# Designing a minibinder against an N-acetyltransferase

The target is an N-acetyltransferase, or possibly one domain of it. The site spans several strands and their neighboring loops, mixing charged side chains with small nonpolar patches.

Target sequence: MTDDFAPVTATTASTPPEGHTEVRHDETVRRYTLWLDGQPAGLADYVLSPTTVRFTHTEIDPKFRRRGLAGVLIEHALTDVCTNTRLRVIPQCPYVATWIDDHAEYQELLSRGL

The starting binder has 75 residues and meets the site with two helices and the acidic loop between them.

Starting sequence: SLREILRLFRLQLRSRLEMYMYWFRNFLERRARRRAGGGEEEEEEDDDMSPEEYLEWIRKQLISFLRNFIRNYLQ

Structure prediction before any mutation:
């Protein structure tokens, strides 16, 4: 499935037109939360094992759909896993699975340690 | 342990419910302004949703959360 959100077309991937986005990682809740202009706009929950991080659910406030926000959230979360852990990603969430299918640079996360 | 799993469940459920309540309240407030203001243009992606449809969407997300939690932590 392609991303239903309207992608930002530009040479920079970090400047969506819909305001200031920030992704915060709450390790206690095991969640990445997307904030738009200081308001909670979405989430990605995960489950940890010693060798994997399983992304189980991704949601965006229906008000903000089709603005590419799921992509912003997922890109941040996967980059964090790639950079700061050795964990293998299990994309149980369809948003994450589709996003990885569309972005080859993250596909190696699916086979780490195998 | 079961105690740690139940604590995580309560944390995840509480924070999720707080977020949905915040989103739904904002949705209702926008809807009330449109009805009171008459004819004001609304540009949000959820403009076509009724309150009943919004609550059904929330219910589906909660069921999915519960199902996933049971599958991943209580199996």
């Amino acid at each position: 499935m392609t991303d239903d959100f309207a992608p930002v077309t530009a040479t920079t991937a970090s400047t969506p037109p819909e305001g200031h986005t920030e992704v915060r990682h709450d390790e206690t809740v095991r969640r990445y939360t997307l904030w738009l202009d200081g308001q909670p706009a979405g989430l990605a929950d995960y489950v940890l094992s010693p060798t994997t991080v399983r992304f189980t659910h991704t949601e965006i406030d229906p008000k903000f759909r089709r603005r590419g926000l799921a992509g912003v959230l997922i890109e941040h979360a996967l980059t964090d896993v790639c950079t700061n852990t050795r964990l293998r990603v299990i994309p149980q969430c369809p948003y994450v699975a589709t996003w990885i299918d569309d972005h080859a640079e993250y596909q190696e996360l699916l086979s780490r340690g195998l | 342990s079961l105690r740690e799993i139940l604590r995580l469940f309560r944390l995840q459920l509480r924070s999720r419910l707080e977020m949905y309540m915040y989103w739904f309240r904002n949705f209702l407030e926008r809807r009330a302004r449109r009805r009171a203001g008459g004819g004001e243009e609304e540009e949000e992606e959820d403009d076509d949703m009724s309150p009943e449809e919004y609550l059904e969407w929330i219910r589906k997300q909660l069921i999915s959360f519960l199902r996933n939690f049971i599958r991943n932590y209580l199996q």

All structures and effects described here are computed, not measured. Each variant is made from, and compared with, the working design, meaning the best one so far.

## The binder's loop

What happens with arginine in place of Met49, in the binder's loop?

Result: This is predicted to impair binding greatly. Methionine only grazes the target's Pro62, yet with arginine the binder cannot be placed reliably. So light a contact does not explain the loss.

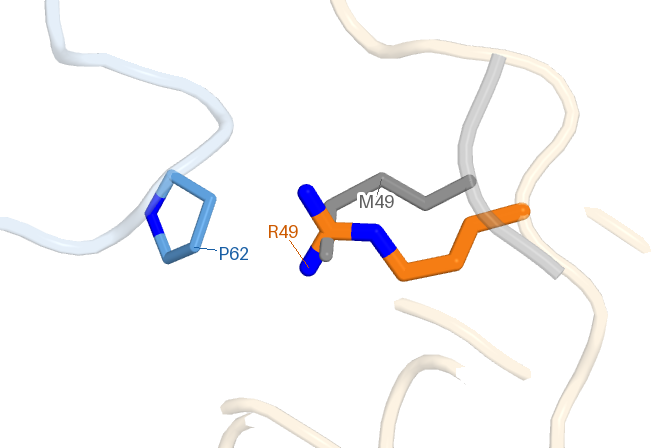
Arginine (orange) in place of Met49 (gray) near the target's Pro62 (blue), in the colors used for all close-ups. These views use one predicted model apiece and draw its polar contacts as dashes; the text goes by what most predictions agree on, which may be fewer bonds.

How does valine in place of the loop's Asp46 fare?

Result: The predicted effect is strongly negative. Aspartate rests against the target's Pro62 and Lys63, despite the like charge of its Asp61 nearby. Valine removes that repulsion, but leaves the binder's position uncertain.

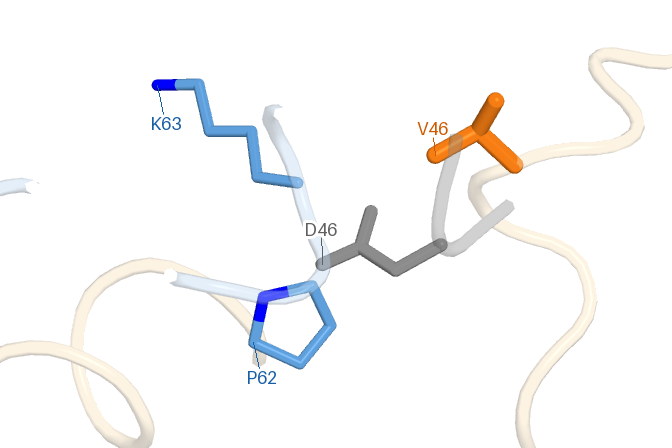
Valine in place of Asp46, overlaid on the earlier pose, with the target's Pro62 and Lys63.

What about proline in place of Glu44 and isoleucine in place of Met49, both in the loop?

Result: The pair is expected to reduce affinity sharply, and no dependable arrangement emerges. Glu44 normally touches the target's Lys63 and forms a salt bridge with its Arg67. Proline cannot form that bridge, though the replacement at 49 may also contribute.

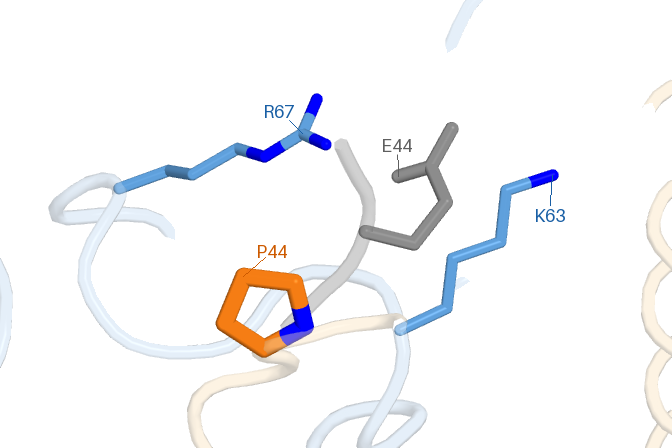
Proline in place of Glu44, overlaid on the earlier pose, with the target's Lys63 and Arg67.

What does tyrosine in place of Asp46 do?

Result: It is predicted to impair binding. The ring gives up the target's Pro62 and only brushes its Lys63. The binder's Glu44 also loses the target's Arg67, and its Glu45 loses Arg65, suggesting a wider disturbance of the loop.

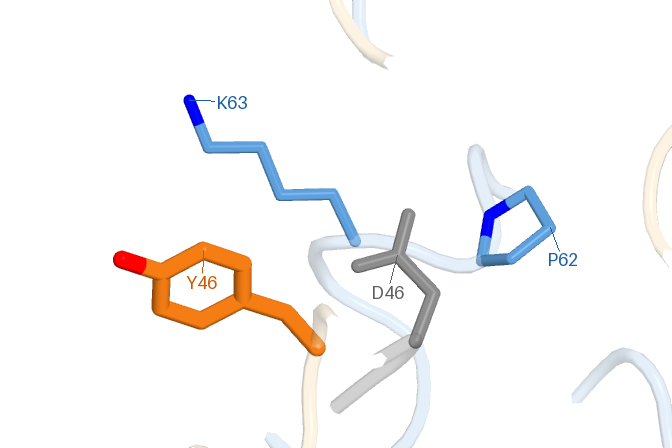
Tyrosine in place of Asp46, with the target's Pro62 and Lys63.

## The middle of helix 1

How does isoleucine in place of Met19, in helix 1, fare?

Result: It is predicted to improve binding, and joins the working design. Methionine lies against the target's Pro40 and Leu43, while isoleucine keeps only Leu43. The binder's Gln61 also loses its hydrogen bond to the target's His57. These contacts do not explain the gain, although a compact, less flexible hydrophobic side chain may fit better.

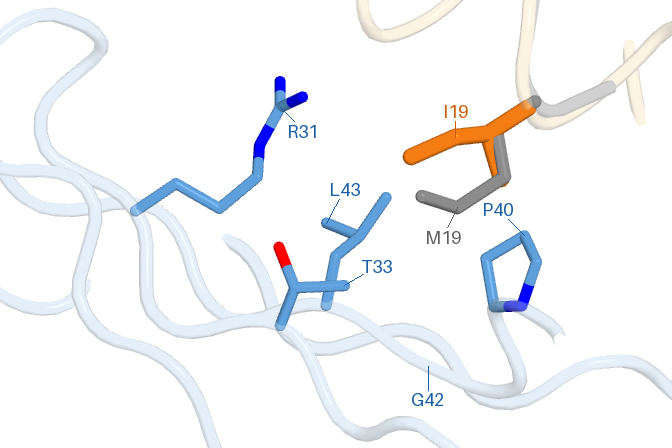
Isoleucine in place of Met19, with target residues including Pro40 and Leu43.

What about arginine in place of the new Ile19?

Result: A steep drop in affinity is expected. Where isoleucine meets the target's Leu43, arginine yields no trustworthy placement of the binder. A long cation probably suits neither this nonpolar patch nor the target's nearby Arg31.

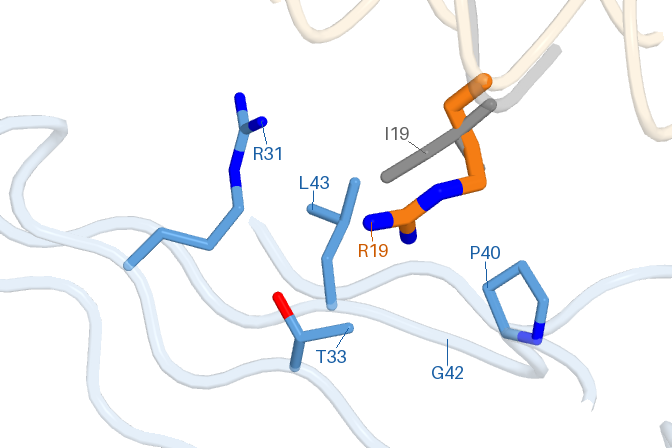
Arginine in place of Ile19, with target residues including Arg31, Pro40 and Leu43.

And tyrosine in place of Ile19?

Result: The predicted effect is large and negative. Tyrosine reaches beyond Leu43 to the target's Arg31, Thr33 and Pro40, and the binder's Gln61 regains its hydrogen bond. However, the binder's Trp23 loses the target's Ile60, and its Glu45 loses Arg65. The bulky ring may shift the binder, so touching more residues need not help.

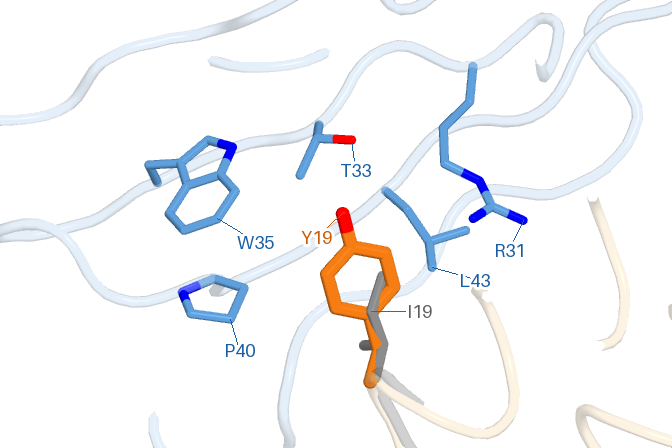
Tyrosine in place of Ile19, with target residues including Arg31, Thr33, Pro40 and Leu43.

## Helix 2 and the loop

What follows from threonine in place of Trp57 and histidine in place of Gln61, both in helix 2?

Result: Together they are predicted to impair binding severely, leaving the binding geometry unresolved. In the working design, Trp57 covers the target's Pro62 and Gln61 leans against its Glu59. Losing the broad ring could be costly, but the replacements cannot be judged separately.

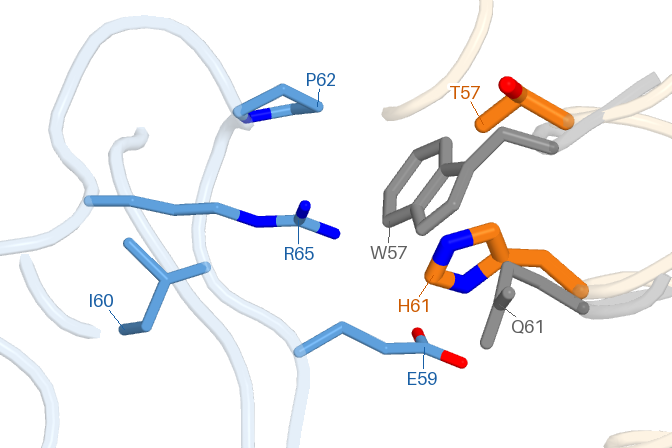
Threonine in place of Trp57 and histidine in place of Gln61, overlaid on the earlier pose, with target residues including Glu59 and Pro62.

How does glycine in place of the loop's Asp46 fare?

Result: It is expected to reduce affinity. Glycine keeps neither of aspartate's contacts with the target's Pro62 and Lys63. The binder's Met49 gains Pro62, but its Glu44 lets go of the target's Lys63 and Arg67, and its Glu45 loses a backbone hydrogen bond to Lys63.

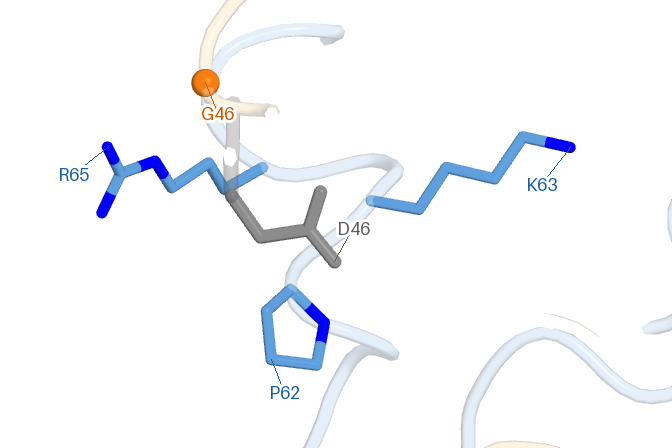
Glycine in place of Asp46, with the target's Pro62, Lys63 and Arg65.

What about serine in place of Asp46?

Result: The predicted effect is negative. Serine makes no lasting contact, and the binder's Glu44 and Glu45 suffer the same losses as with glycine. Since valine, tyrosine, glycine and serine all lack aspartate's charge, that charge may help hold the loop against this basic stretch of the target.

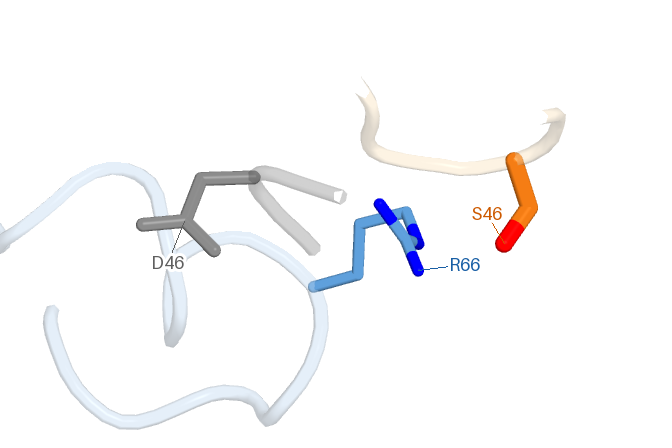
Serine in place of Asp46, with the earlier binder overlaid on the new pose, near the target's Arg66.

## The helices' contact faces

What does glutamate in place of Gln12, in helix 1, do?

Result: This replacement is predicted to impair binding. Both side chains touch the target's Val29, but only glutamine hydrogen-bonds to its backbone. The likely reason is that glutamine's amide can donate a hydrogen bond, whereas a charged carboxylate cannot.

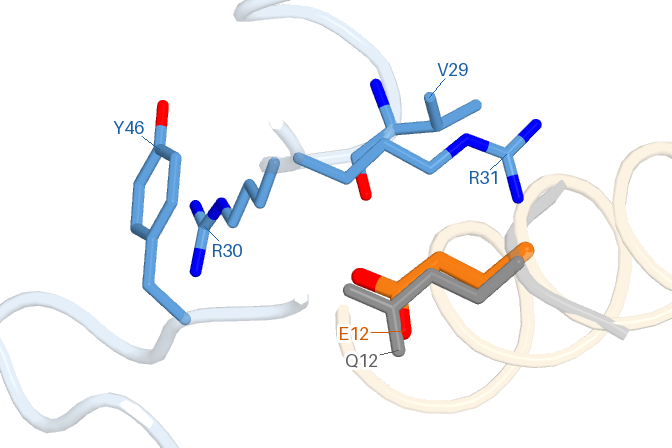
Glutamate in place of Gln12, with target residues including Val29, Arg30 and Arg31.

What about asparagine in place of Arg16 and histidine in place of Tyr22, both in helix 1?

Result: Little change in affinity is expected, and neither is kept. Arg16 forms salt bridges with the target's Asp45 and Glu59 but sits near its like-charged Arg31. Asparagine trades the bridges and the repulsion for a hydrogen bond to Arg31. Histidine, like tyrosine, meets the target's Gln39 and Pro40, while the binder's Tyr20 loses its hydrogen bond to Glu59. Gains and losses may cancel.

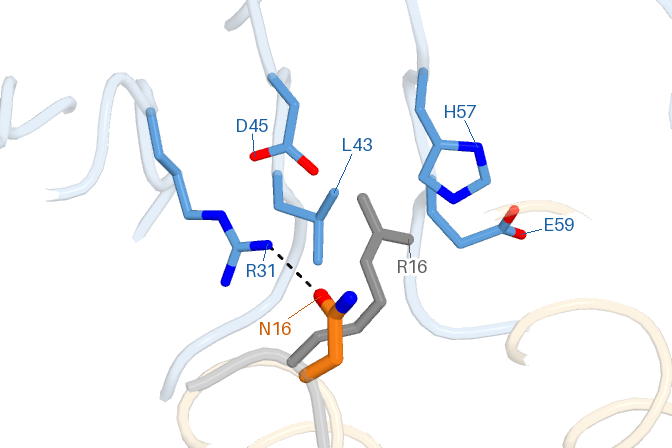
Asparagine in place of Arg16, with target residues including Arg31, Asp45 and Glu59.

How does phenylalanine in place of Tyr54, in helix 2, fare?

Result: The predicted effect is neutral, so tyrosine stays. Either ring lies against the target's Pro62, suggesting that the hydroxyl adds little in this design.

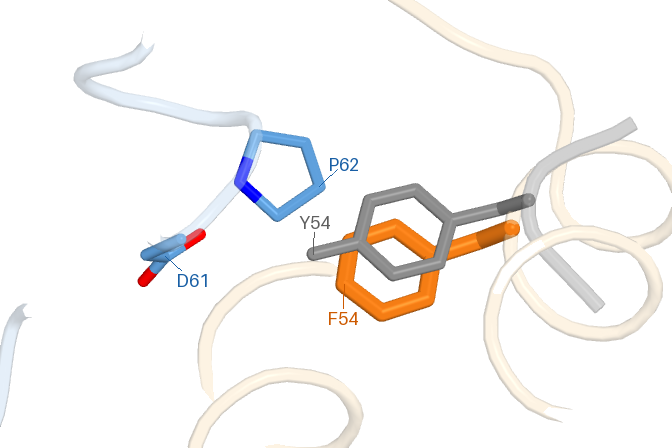
Phenylalanine in place of Tyr54, with the target's Asp61 and Pro62.

## The loop and the later turns of helix 2

What happens with tyrosine in place of the loop's Glu45 and leucine in place of Gln61 in helix 2?

Result: The combination is expected to reduce affinity greatly. Tyrosine still touches the target's Arg65 and Arg66, but lacks glutamate's salt bridge to Arg66 and backbone hydrogen bond to Lys63. Leucine, like glutamine, contacts the target's Glu59, offering it no polar partner. Either replacement could be responsible.

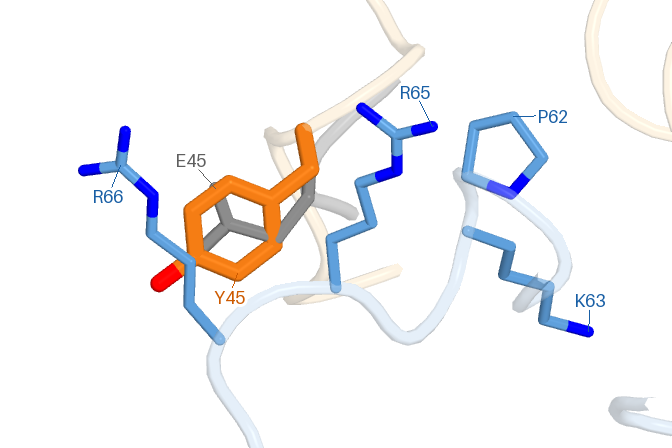
Tyrosine in place of Glu45, with target residues including Lys63, Arg65 and Arg66.

What happens with aspartate in place of the loop's Glu45 and isoleucine in place of Asn68 in helix 2?

Result: The predicted effect is positive, and both enter the working design. The shorter acid keeps the backbone bond to the target's Lys63, adds hydrogen bonds with Arg65 and Arg66, and moves its salt bridge from Arg66 to Arg67. The binder's Asp48 now pairs with that same Arg65. Isoleucine exchanges asparagine's hydrogen bonds to the target's His57 and Gln92 for nonpolar contact with Thr56 and His57. Either change could supply the gain.

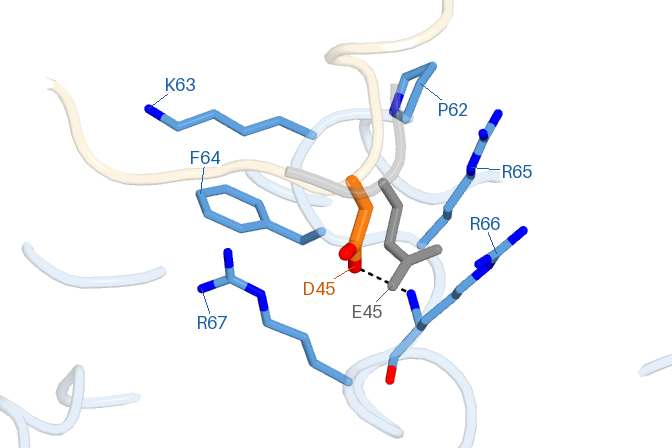
Aspartate in place of Glu45, with target residues including Lys63, Arg65, Arg66 and Arg67.

## Helix 1 and the loop

What does tryptophan in place of Tyr22, in helix 1, do?

Result: Predicted binding is essentially unchanged, and tyrosine is retained. Both rings rest against the target's Gln39 and Pro40, so the larger one finds no new partner.

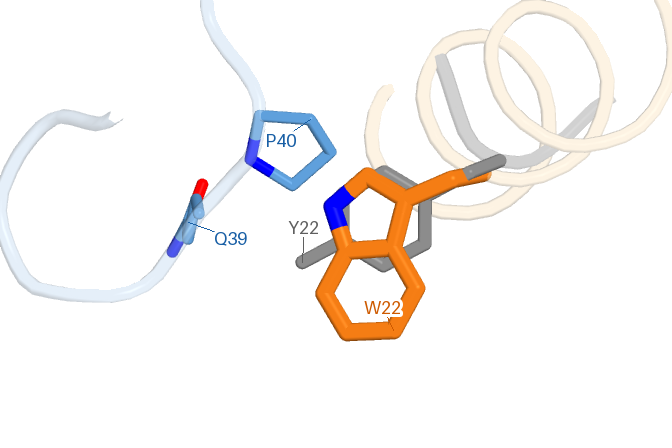
Tryptophan in place of Tyr22, with the target's Gln39 and Pro40.

What about lysine in place of Trp23 in helix 1 and glutamine in place of the loop's Glu44?

Result: The pair is predicted to impair binding greatly. Tryptophan hydrogen-bonds to the backbone of the target's Pro40 and also covers Ala41, Gly42, Ile60 and Asp61. Lysine touches only Pro40 and Asp61, gaining a salt bridge to the latter but losing the backbone bond. Glutamine drops glutamate's contacts with the target's Lys63 and Arg67, and the binder's Asp45 loses its hydrogen bonds. The blame cannot be divided.

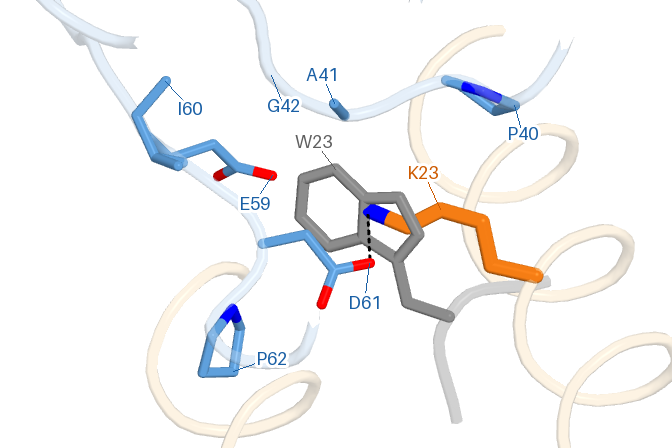
Lysine in place of Trp23, with target residues including Pro40, Ile60 and Asp61.

How do leucine in place of Ser15 and asparagine in place of Tyr20, both in helix 1, fare?

Result: The predicted effect is strongly negative, with no convincing placement of the binder. Ser15 normally hydrogen-bonds to the target's Arg31, and Tyr20 to its Glu59. Leucine's side chain cannot make such a bond and asparagine may be too short, but neither is tested alone.

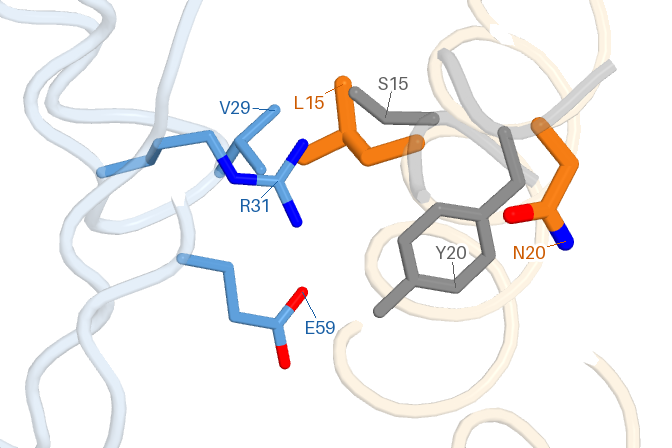
Leucine in place of Ser15 and asparagine in place of Tyr20, overlaid on the earlier pose, with the target's Val29, Arg31 and Glu59.

What does asparagine in place of Trp23, in helix 1, do?

Result: It is expected to enhance affinity, and is kept. Asparagine gives up tryptophan's broad coverage but preserves the hydrogen bond to the backbone of the target's Pro40 and adds one to Asp61. The binder's Gln12, Arg16 and Met49 gain contacts with the target's Arg31, Leu43 and Pro62, respectively, while its Glu44 and Asp45 lose theirs with Lys63 and Glu44 its salt bridge. The small amide may let helix 1 seat more closely.

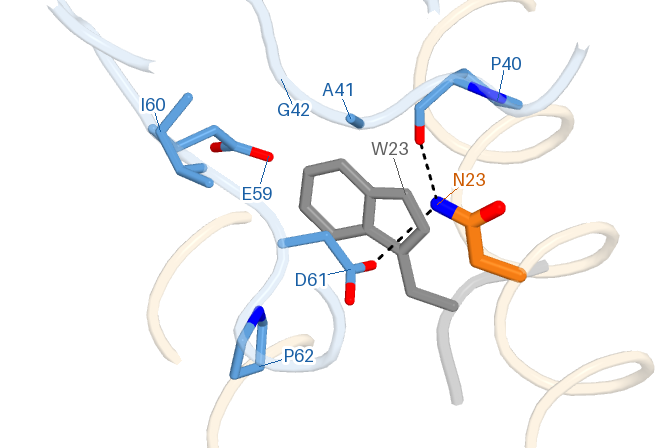
Asparagine in place of Trp23, with target residues including Pro40 and Asp61.

## What the target wants from a binder

The best design carries Ile19, Asn23, Asp45 and Ile68, and is predicted to bind far better than the starting one, with a confidently modelled interface.

Final sequence: SLREILRLFRLQLRSRLEIYMYNFRNFLERRARRRAGGGEEEEEDDDDMSPEEYLEWIRKQLISFLRIFIRNYLQ

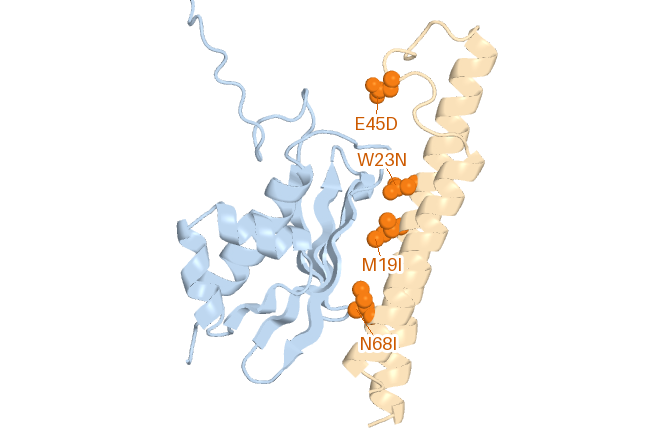
The final complex, with the target pale blue, the binder pale orange and the replaced side chains as orange spheres.

On helix 1, the predictions favor a compact hydrophobic residue at 19, beside the target's Pro40 and Leu43, and amides at 12 and 23 that can hydrogen-bond to the target's backbone. The binder's Ser15, Arg16 and Tyr20 supply polar partners for the target's Arg31, Asp45 and Glu59, though Arg16 may be replaceable. Position 22 accepts different aromatic rings.

On helix 2, the favored design sets rings at 54 and 57 against the target's Pro62, Gln61 against its His57 and Glu59, and Ile68 against its Thr56 and His57. The binder's Asn72 and Tyr73 meet the target's Val47. Evidence for positions 57, 61 and 68 comes only from paired replacements.

In the loop, the predictions favor Met49 and acids at 44 to 46, although those acids make no steady contact in the final model. They argue against arginine at 19 or 49, tyrosine at 19, glutamate at 12 and removing the loop's negative charge.